Mutating a minibinder against a UBP-type domain-containing protein

The target is a UBP-type domain-containing protein from Tylenchina.

Target sequence: MADQPGTSSGITSSSNGFIEPLFAVHPLPECPHLNQVKDVPSLGIDARVKCGKCDNVGENWICLGCYEVHCGRHVNEHALYHFLETEHAMALSLADLSVWCYVCDSYVHNDVLTPAKRVAHISKFGCDIGE

Starting binder sequence: GSRYLIIYDKELDTTYNLFIPEIEENGLYKAKVIVFARFKDGEVTETTVTFEAEDKETAEKLVQDFIKNLKLQQ

The predicted pose of the binder on its target:
């Protein structure tokens, strides 16, 4: 069973210079499912859109395969169900801009993900990362 | 270059996503750490911390000290 993003179950403990209770998490630099990532739609990303299956706003994830938005584990877990129904493995958090692969059960970070993260950040905060 | 780190605080069940742009030089070395904190209840905050120093090694040390001692709790 795939773990949901934002849980401790996908986090690897590390003694890489951090003091408990802090642990480094090493997102995968590559993942077989990066080839599922599609270009950001021309209409962009609206970080405040409702979950596609309920009325939730906030704590939503956008699928990088089809750009549908669904709520996370703190709400109704519709993003997990979307993965289970479609096998679209890659989702971007509209809350913290992390990317999760449901098949690899891990955070992923790769340059392929940068355009989606940038567009989402601008939608959420009105400026680019680092402004 | 720019860096990206994820740090988990297991006592607070809080996940930090840190974006660290390349250190800028404009008279002084200016470093930034942009932090998204996802808390146990799912609430997320964004904070930017800036450090300036006369040499790059000092600016980098300030960044690393900040990361190791994360002070973003509310």
């Amino acid at each position: 069973m795939a773990d949901q993003p934002g849980t401790s179950s996908g986090i690897t403990s590390s003694s890489n210079g951090f003091i408990e209770p802090l642990f480094a998490v090493h997102p995968l630099p590559e993942c077989p499912h990066l080839n599922q990532v599609k270009d950001v739609p021309s209409l962009g990303i609206d970080a405040r859109v409702k979950c596609g299956k309920c009325d939730n706003v906030g704590e939503n994830w956008i699928c990088l395969g089809c750009y549908e938005v669904h709520c996370g584990r703190h709400v109704n877990e519709h993003a997990l169900y979307h993965f289970l129904e479609t096998e679209h493995a890659m989702a971007l958090s509209l809350a913290d801009l992390s990317v999760w692969c449901y098949v690899c059960d891990s955070y992923v970070h790769n340059d392929v993900l940068t355009p989606a993260k940038r567009v989402a950040h601008i939608s959420k905060f009105g400026c680019d990362i680092g402004e | 270059g720019s860096r990206y780190l994820i740090i988990y605080d297991k006592e607070l069940d809080t996940t930090y996503n840190l974006f660290i742009p390349e250190i800028e030089e404009n008279g002084l070395y200016k470093a930034k750490v942009i932090v998204f904190a996802r808390f146990k209840d799912g609430e997320v905050t964004e904070t930017t911390v800036t450090f300036e120093a006369e040499d790059k090694e000092t600016a980098e040390k300030l960044v690393q000290d900040f990361i190791k001692n994360l002070k973003l709790q509310q």

All structures and binding effects described here are computed predictions, untested by experiment.

Round 1 introduces p.Ile34Arg, and the binder is now predicted to bind the target less readily. Ile34, on the binder's third strand, only grazes target Gly130. Arginine replaces this compact hydrophobic side chain with a long, charged one, but the variant cannot be placed reliably on the target, so no new contacts explain the loss. The starting design remains the running best.

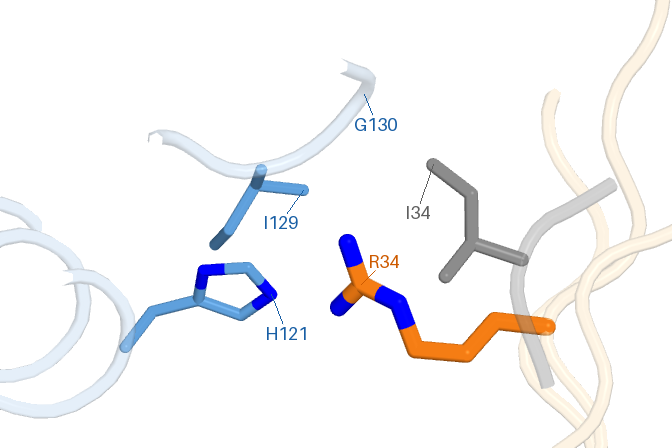
Close-up of p.Ile34Arg, with the old side chain gray, the new one orange, and target His121, Ile129 and Gly130 blue. Throughout, dashed lines are the polar contacts of just the one model drawn; the text follows the consensus of the predictions, so the two can differ.

In round 2, the binder with p.Asn17Val should bind the target less avidly than the running best. Asn17, on the binder's second strand, hydrogen bonds to target Asp96. Valine suits a strand, but its side chain cannot donate a hydrogen bond to a carboxylate. That may be why no dependable complex emerges, and the mutation is dropped.

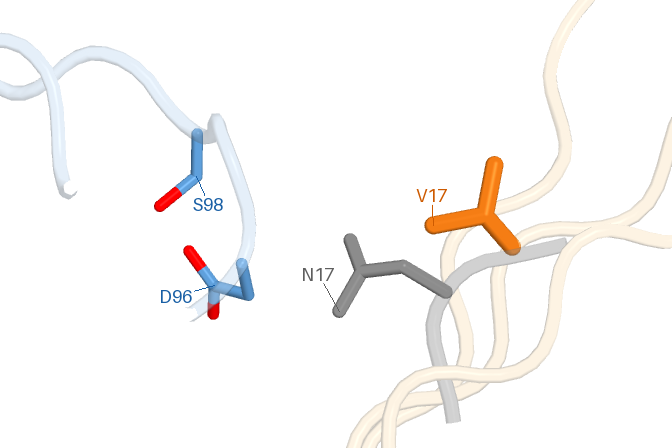
The p.Asn17Val site with target Asp96 and Ser98.

Carrying p.Glu46Tyr in round 3, the binder is impaired in predicted binding relative to the running best. Glu46, on its fourth strand, lies against target Phe125. An aromatic ring might seem a natural partner for phenylalanine, yet the variant's placement is uncertain. The ring may be too bulky here, or the charge may matter. Glutamate stays.

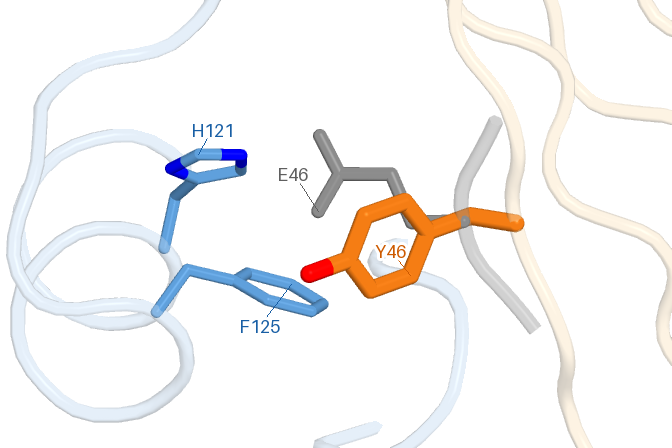
The p.Glu46Tyr site with target His121 and Phe125.

With p.Asp41Trp in place for round 4, the modelled binder appears to underperform the running best. Asp41 sits in a binder loop and only brushes target His74. Tryptophan exchanges a small acid for a large ring system and yields no clear binding mode. So faint an original contact does not explain the result, and aspartate is retained.

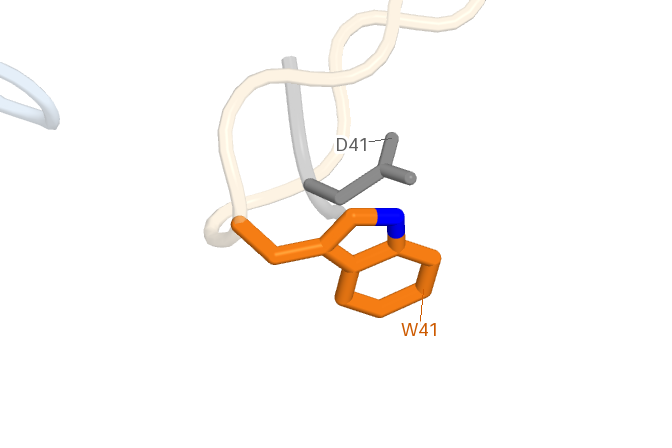
Close-up of p.Asp41Trp on the binder.

With p.Ile7Leu/p.Tyr8Met/p.Lys68Arg applied in round 5, binding is expected to be reduced. On the binder's first strand, Ile7 rests against target Phe18 and Leu22, while Tyr8 meets target Ser8 and Ile11 and shares a backbone hydrogen bond with target Phe23. Lys68, in the binder's helix, skims target Gly17, Phe18 and Leu22. The variant has no settled position, perhaps because reshaping the strand's side chains disturbs their packing. No single mutation can be blamed, and none is kept.

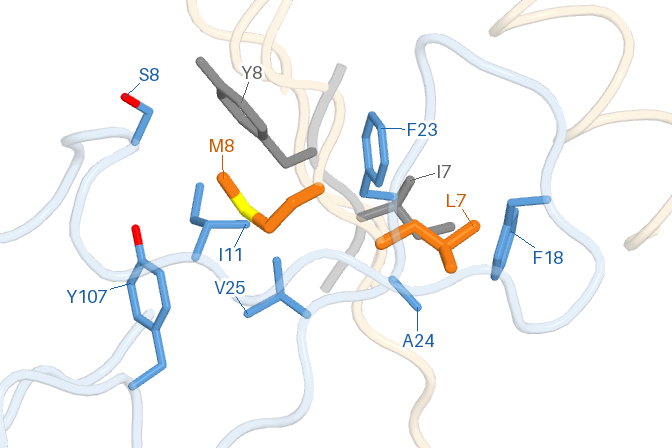
The p.Ile7Leu/p.Tyr8Met sites with target Ser8, Ile11, Phe18 and Phe23.

Round 6 brings p.Tyr8Leu/p.Asp9Leu/p.Leu70Trp, and the binder is now computed to bind less readily. Its first strand gives up the Tyr8 ring, beside target Ser8 and Ile11, and the acid of Asp9, beside target Pro21 and Leu22. Binder Leu70, in the helix, scarcely reaches target Leu22. Although the new side chains are all hydrophobic, they produce no convincing complex. Their effects cannot be separated, and the set is discarded.

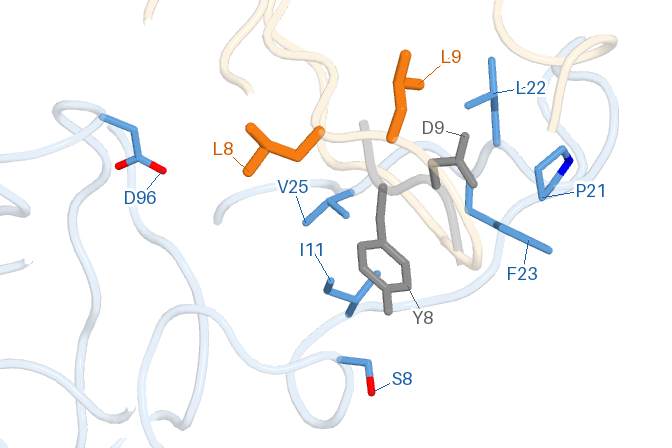
The p.Tyr8Leu/p.Asp9Leu sites with target Ser8, Ile11, Pro21 and Leu22.

In round 7, the binder with p.Phe36Glu should bind less avidly than the running best. Phe36, on its third strand, presses against target Asp96, Leu97 and Phe125. The variant cannot be positioned with confidence, plausibly because glutamate both removes aromatic packing and brings a negative charge near target Asp96. Phenylalanine stays.

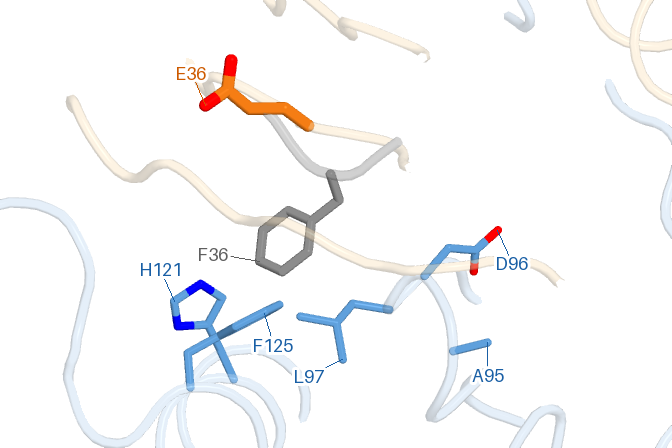
The p.Phe36Glu site with target Asp96, Leu97 and Phe125.

Carrying p.Thr15Glu/p.Phe36Asp/p.Lys40Ile in round 8, the binder is predicted to be impaired in binding relative to the running best. Binder Thr15, on the second strand, and Lys40, in a loop, make only glancing contact with target Tyr107 and His74, respectively. An acid again replaces binder Phe36, and again the complex is poorly defined. Round 7 suggests that this could suffice, although the other mutations may contribute. All are dropped.

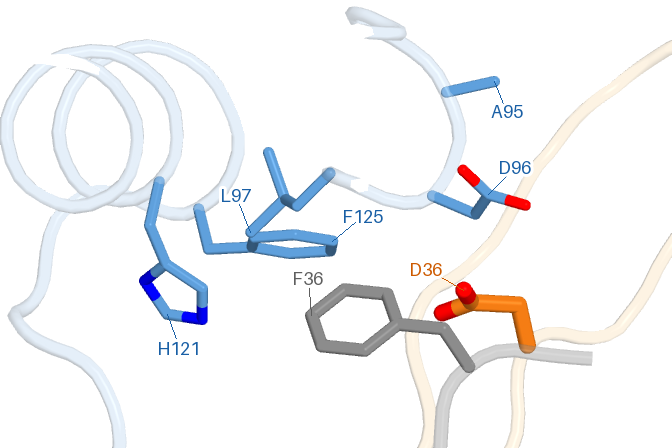
The p.Phe36Asp site with target Asp96, Leu97 and Phe125.

With p.Ile6Val/p.Ile7Val/p.Tyr16His in place for round 9, the binder is expected to underperform the running best. Ile6, on its first strand, pairs its backbone with target Val25 and nestles against Val25, Pro27 and Tyr107. Binder Ile7 covers target Phe18 and Leu22. Valine is a carbon shorter and may loosen both patches. Binder Tyr16, on the second strand, has no lasting target contact but could support the fold. Without a trustworthy complex the cause stays open, and the set is rejected.

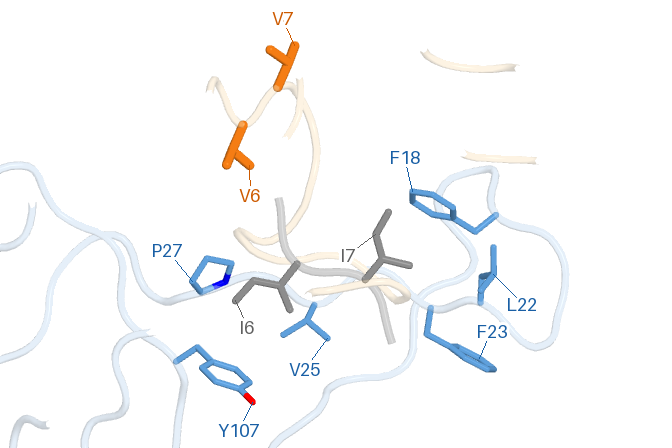
The p.Ile6Val/p.Ile7Val sites with target Phe18, Leu22, Val25, Pro27 and Tyr107.

With p.Arg38Ile applied in round 10, predicted binding is reduced. Arg38, on the binder's third strand, forms salt bridges with target Glu59 and Asp96 and a hydrogen bond to target Ser93. Isoleucine can supply none of these, which probably explains why the variant finds no definite place on the target. The starting design is still the running best.

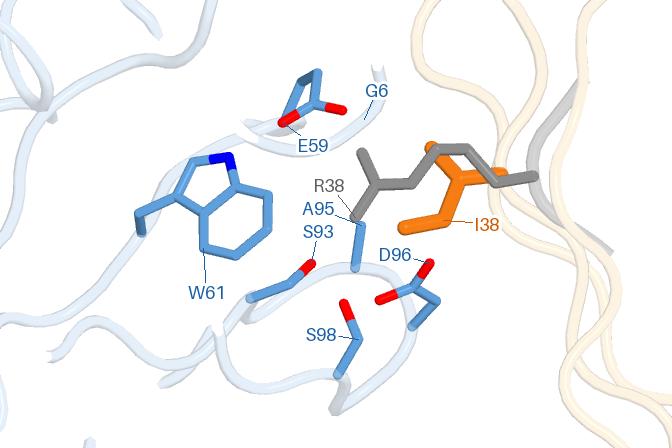
The p.Arg38Ile site with target Glu59, Ser93 and Asp96.

Round 11 introduces p.Pro21Asn, and the binder is now predicted to bind far more readily. Binder Pro21, on the second strand, has no persistent target contact, whereas Asn21 settles against target Gly130. Binder Lys32 also gains a hydrogen bond to the backbone of target Glu131. Proline lacks a backbone NH and fits poorly in strands, so replacing it may let the sheet meet the target's C-terminal end more closely. This variant becomes the running best.

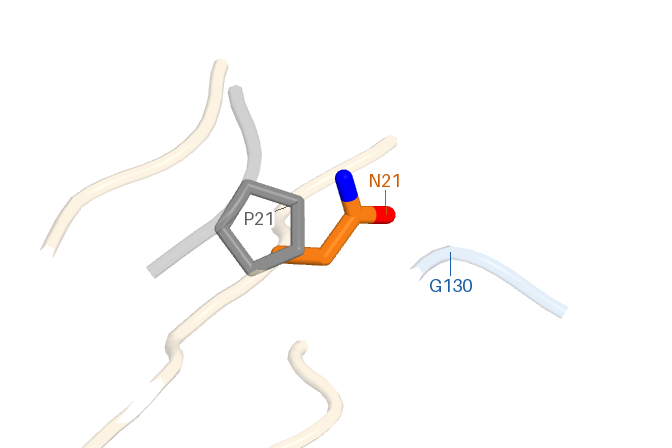
The p.Pro21Asn site with target Gly130.

In round 12, the binder with p.Asp9Val should bind far less avidly than the running best. Binder Asp9 lies against target Pro21 and Leu22, seemingly suitable neighbours for valine, yet no reliable complex results. The contacts do not explain this. Aspartate often stabilizes turns and may shape the loop after the first strand, which would also fit the leucine tried in round 6. Aspartate is kept.

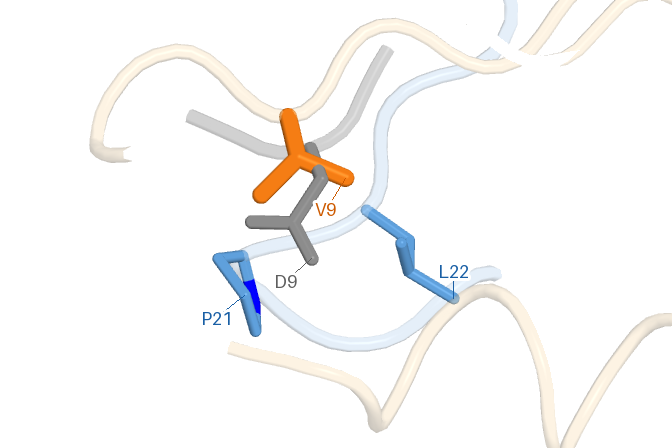
The p.Asp9Val site with target Pro21 and Leu22.

Carrying p.Ile6Trp in round 13, the binder is greatly impaired in computed binding relative to the running best. Isoleucine fits against target Val25, Pro27 and Tyr107, while the tryptophan variant has no clear docking position. Its large ring may hold the paired backbones apart. Together with the less conclusive valine result of round 9, this suggests a site sized for isoleucine, which stays.

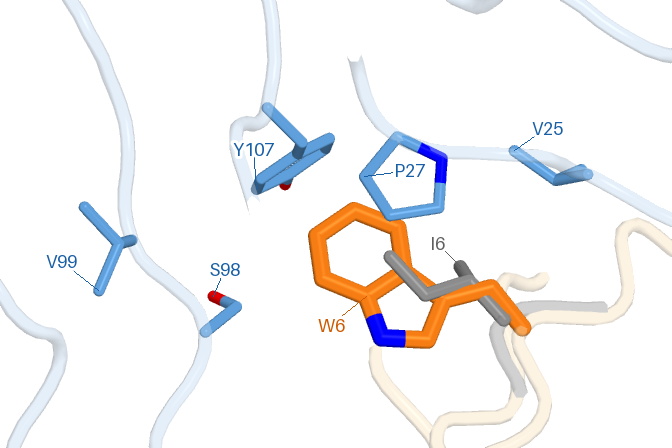
The p.Ile6Trp site with target Val25, Pro27 and Tyr107.

With p.Ile7Val/p.Lys32Arg/p.Arg38Lys in place for round 14, the modelled binder appears to fall far short of the running best. Each exchange is conservative, but each alters a binder residue at the interface: Ile7 against target Phe18 and Leu22, Lys32 on the third strand against target Glu131, and Arg38 among target Glu59, Ser93 and Asp96. Lysine keeps arginine's charge but lacks the broad guanidinium group that can bridge several partners. This is only one possible cause, since the mutations come together and the new contacts are unresolved. None is carried forward.

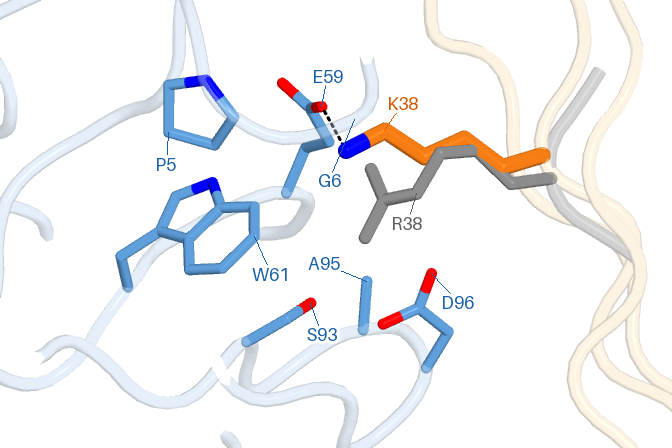
The p.Arg38Lys site with target Glu59, Ser93 and Asp96.

With p.Ile34Arg/p.Val35Ser/p.Phe39Tyr applied in round 15, binding is predicted to be enhanced. All three lie on the binder's third strand. In the running best, Ile34 leans on target His121. Arg34 keeps that contact, adds a hydrogen bond to the histidine and reaches target Phe125, as suits a side chain with a long aliphatic stem and a polar tip. Binder positions 35 and 39 make no sustained target contact before or after.

The same arginine lowers predicted binding in round 1, so its value seems to depend on context, perhaps on binder Asn21 or on the accompanying mutations. No variant separates these possibilities, and all three mutations enter the running best together.

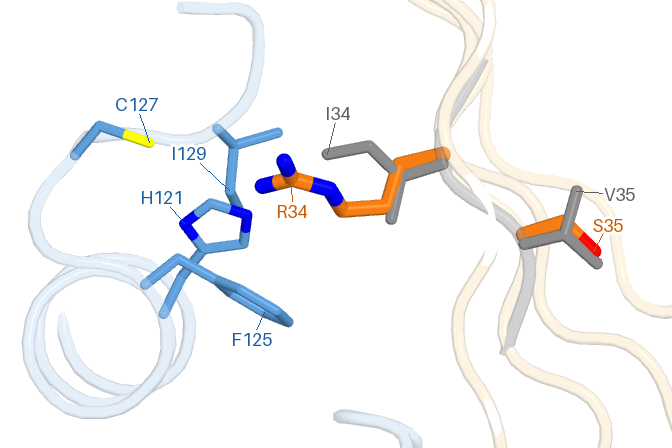
The p.Ile34Arg/p.Val35Ser sites with target His121, Phe125, Cys127 and Ile129.

Round 16 brings p.Asp13Met, and the binder is now expected to bind far less readily. Asp13, early in its second strand, makes only fleeting contact with target Ser8, too little to explain why the methionine variant lacks a well-defined complex. The aspartate may instead support the adjacent turn. The mutation is dropped.

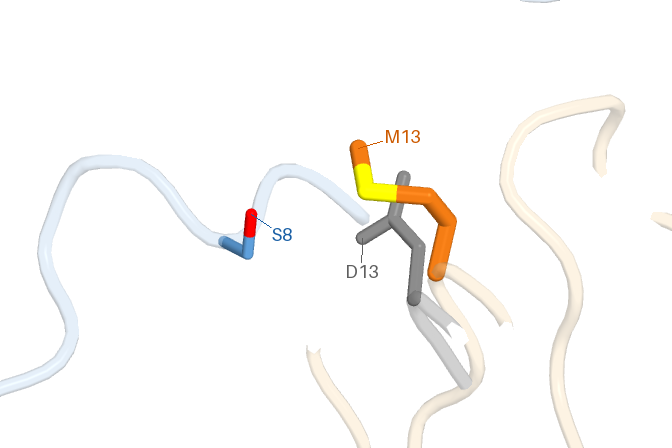
The p.Asp13Met site with target Ser8.

The best design overall comes from round 15. It carries p.Pro21Asn/p.Ile34Arg/p.Val35Ser/p.Phe39Tyr and is predicted to bind far better than the starting design, with a confidently modelled interface.

Final binder sequence: GSRYLIIYDKELDTTYNLFINEIEENGLYKAKVRSFARYKDGEVTETTVTFEAEDKETAEKLVQDFIKNLKLQQ

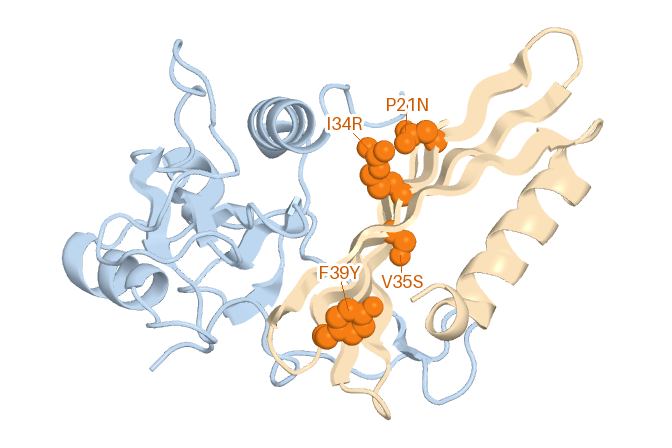
The whole final complex, with the target pale blue, the binder pale orange, and side chains that differ from the start as orange spheres.

The predictions favor a binder that pairs its backbone with target Val25, Phe23 and Pro21 through binder positions 6, 8 and 10. Along this edge they favor a medium-sized, branched hydrophobic residue, isoleucine, at position 6, with Ile7 and Tyr8 supported only by combined mutations. Across the binder's sheet, they favor aromatic Phe36 against target Leu97 and Phe125, positive Arg38 between target Glu59 and Asp96, and a hydrogen bond donor, Asn17, beside that same aspartate.

Near the target's C-terminal end, the clearest predicted gain comes from asparagine in place of proline at binder position 21, with binder Lys32 reaching target Glu131. Binder Arg34, against target His121 and Phe125, is favored in the company of Asn21, Ser35 and Tyr39, but not alone. In the binder, the predictions argue against an acid at 36, large rings at 6, 41 or 46, and hydrophobic replacements for Asp9, Asp13, Asn17 or Arg38, even where the original residue hardly meets the target.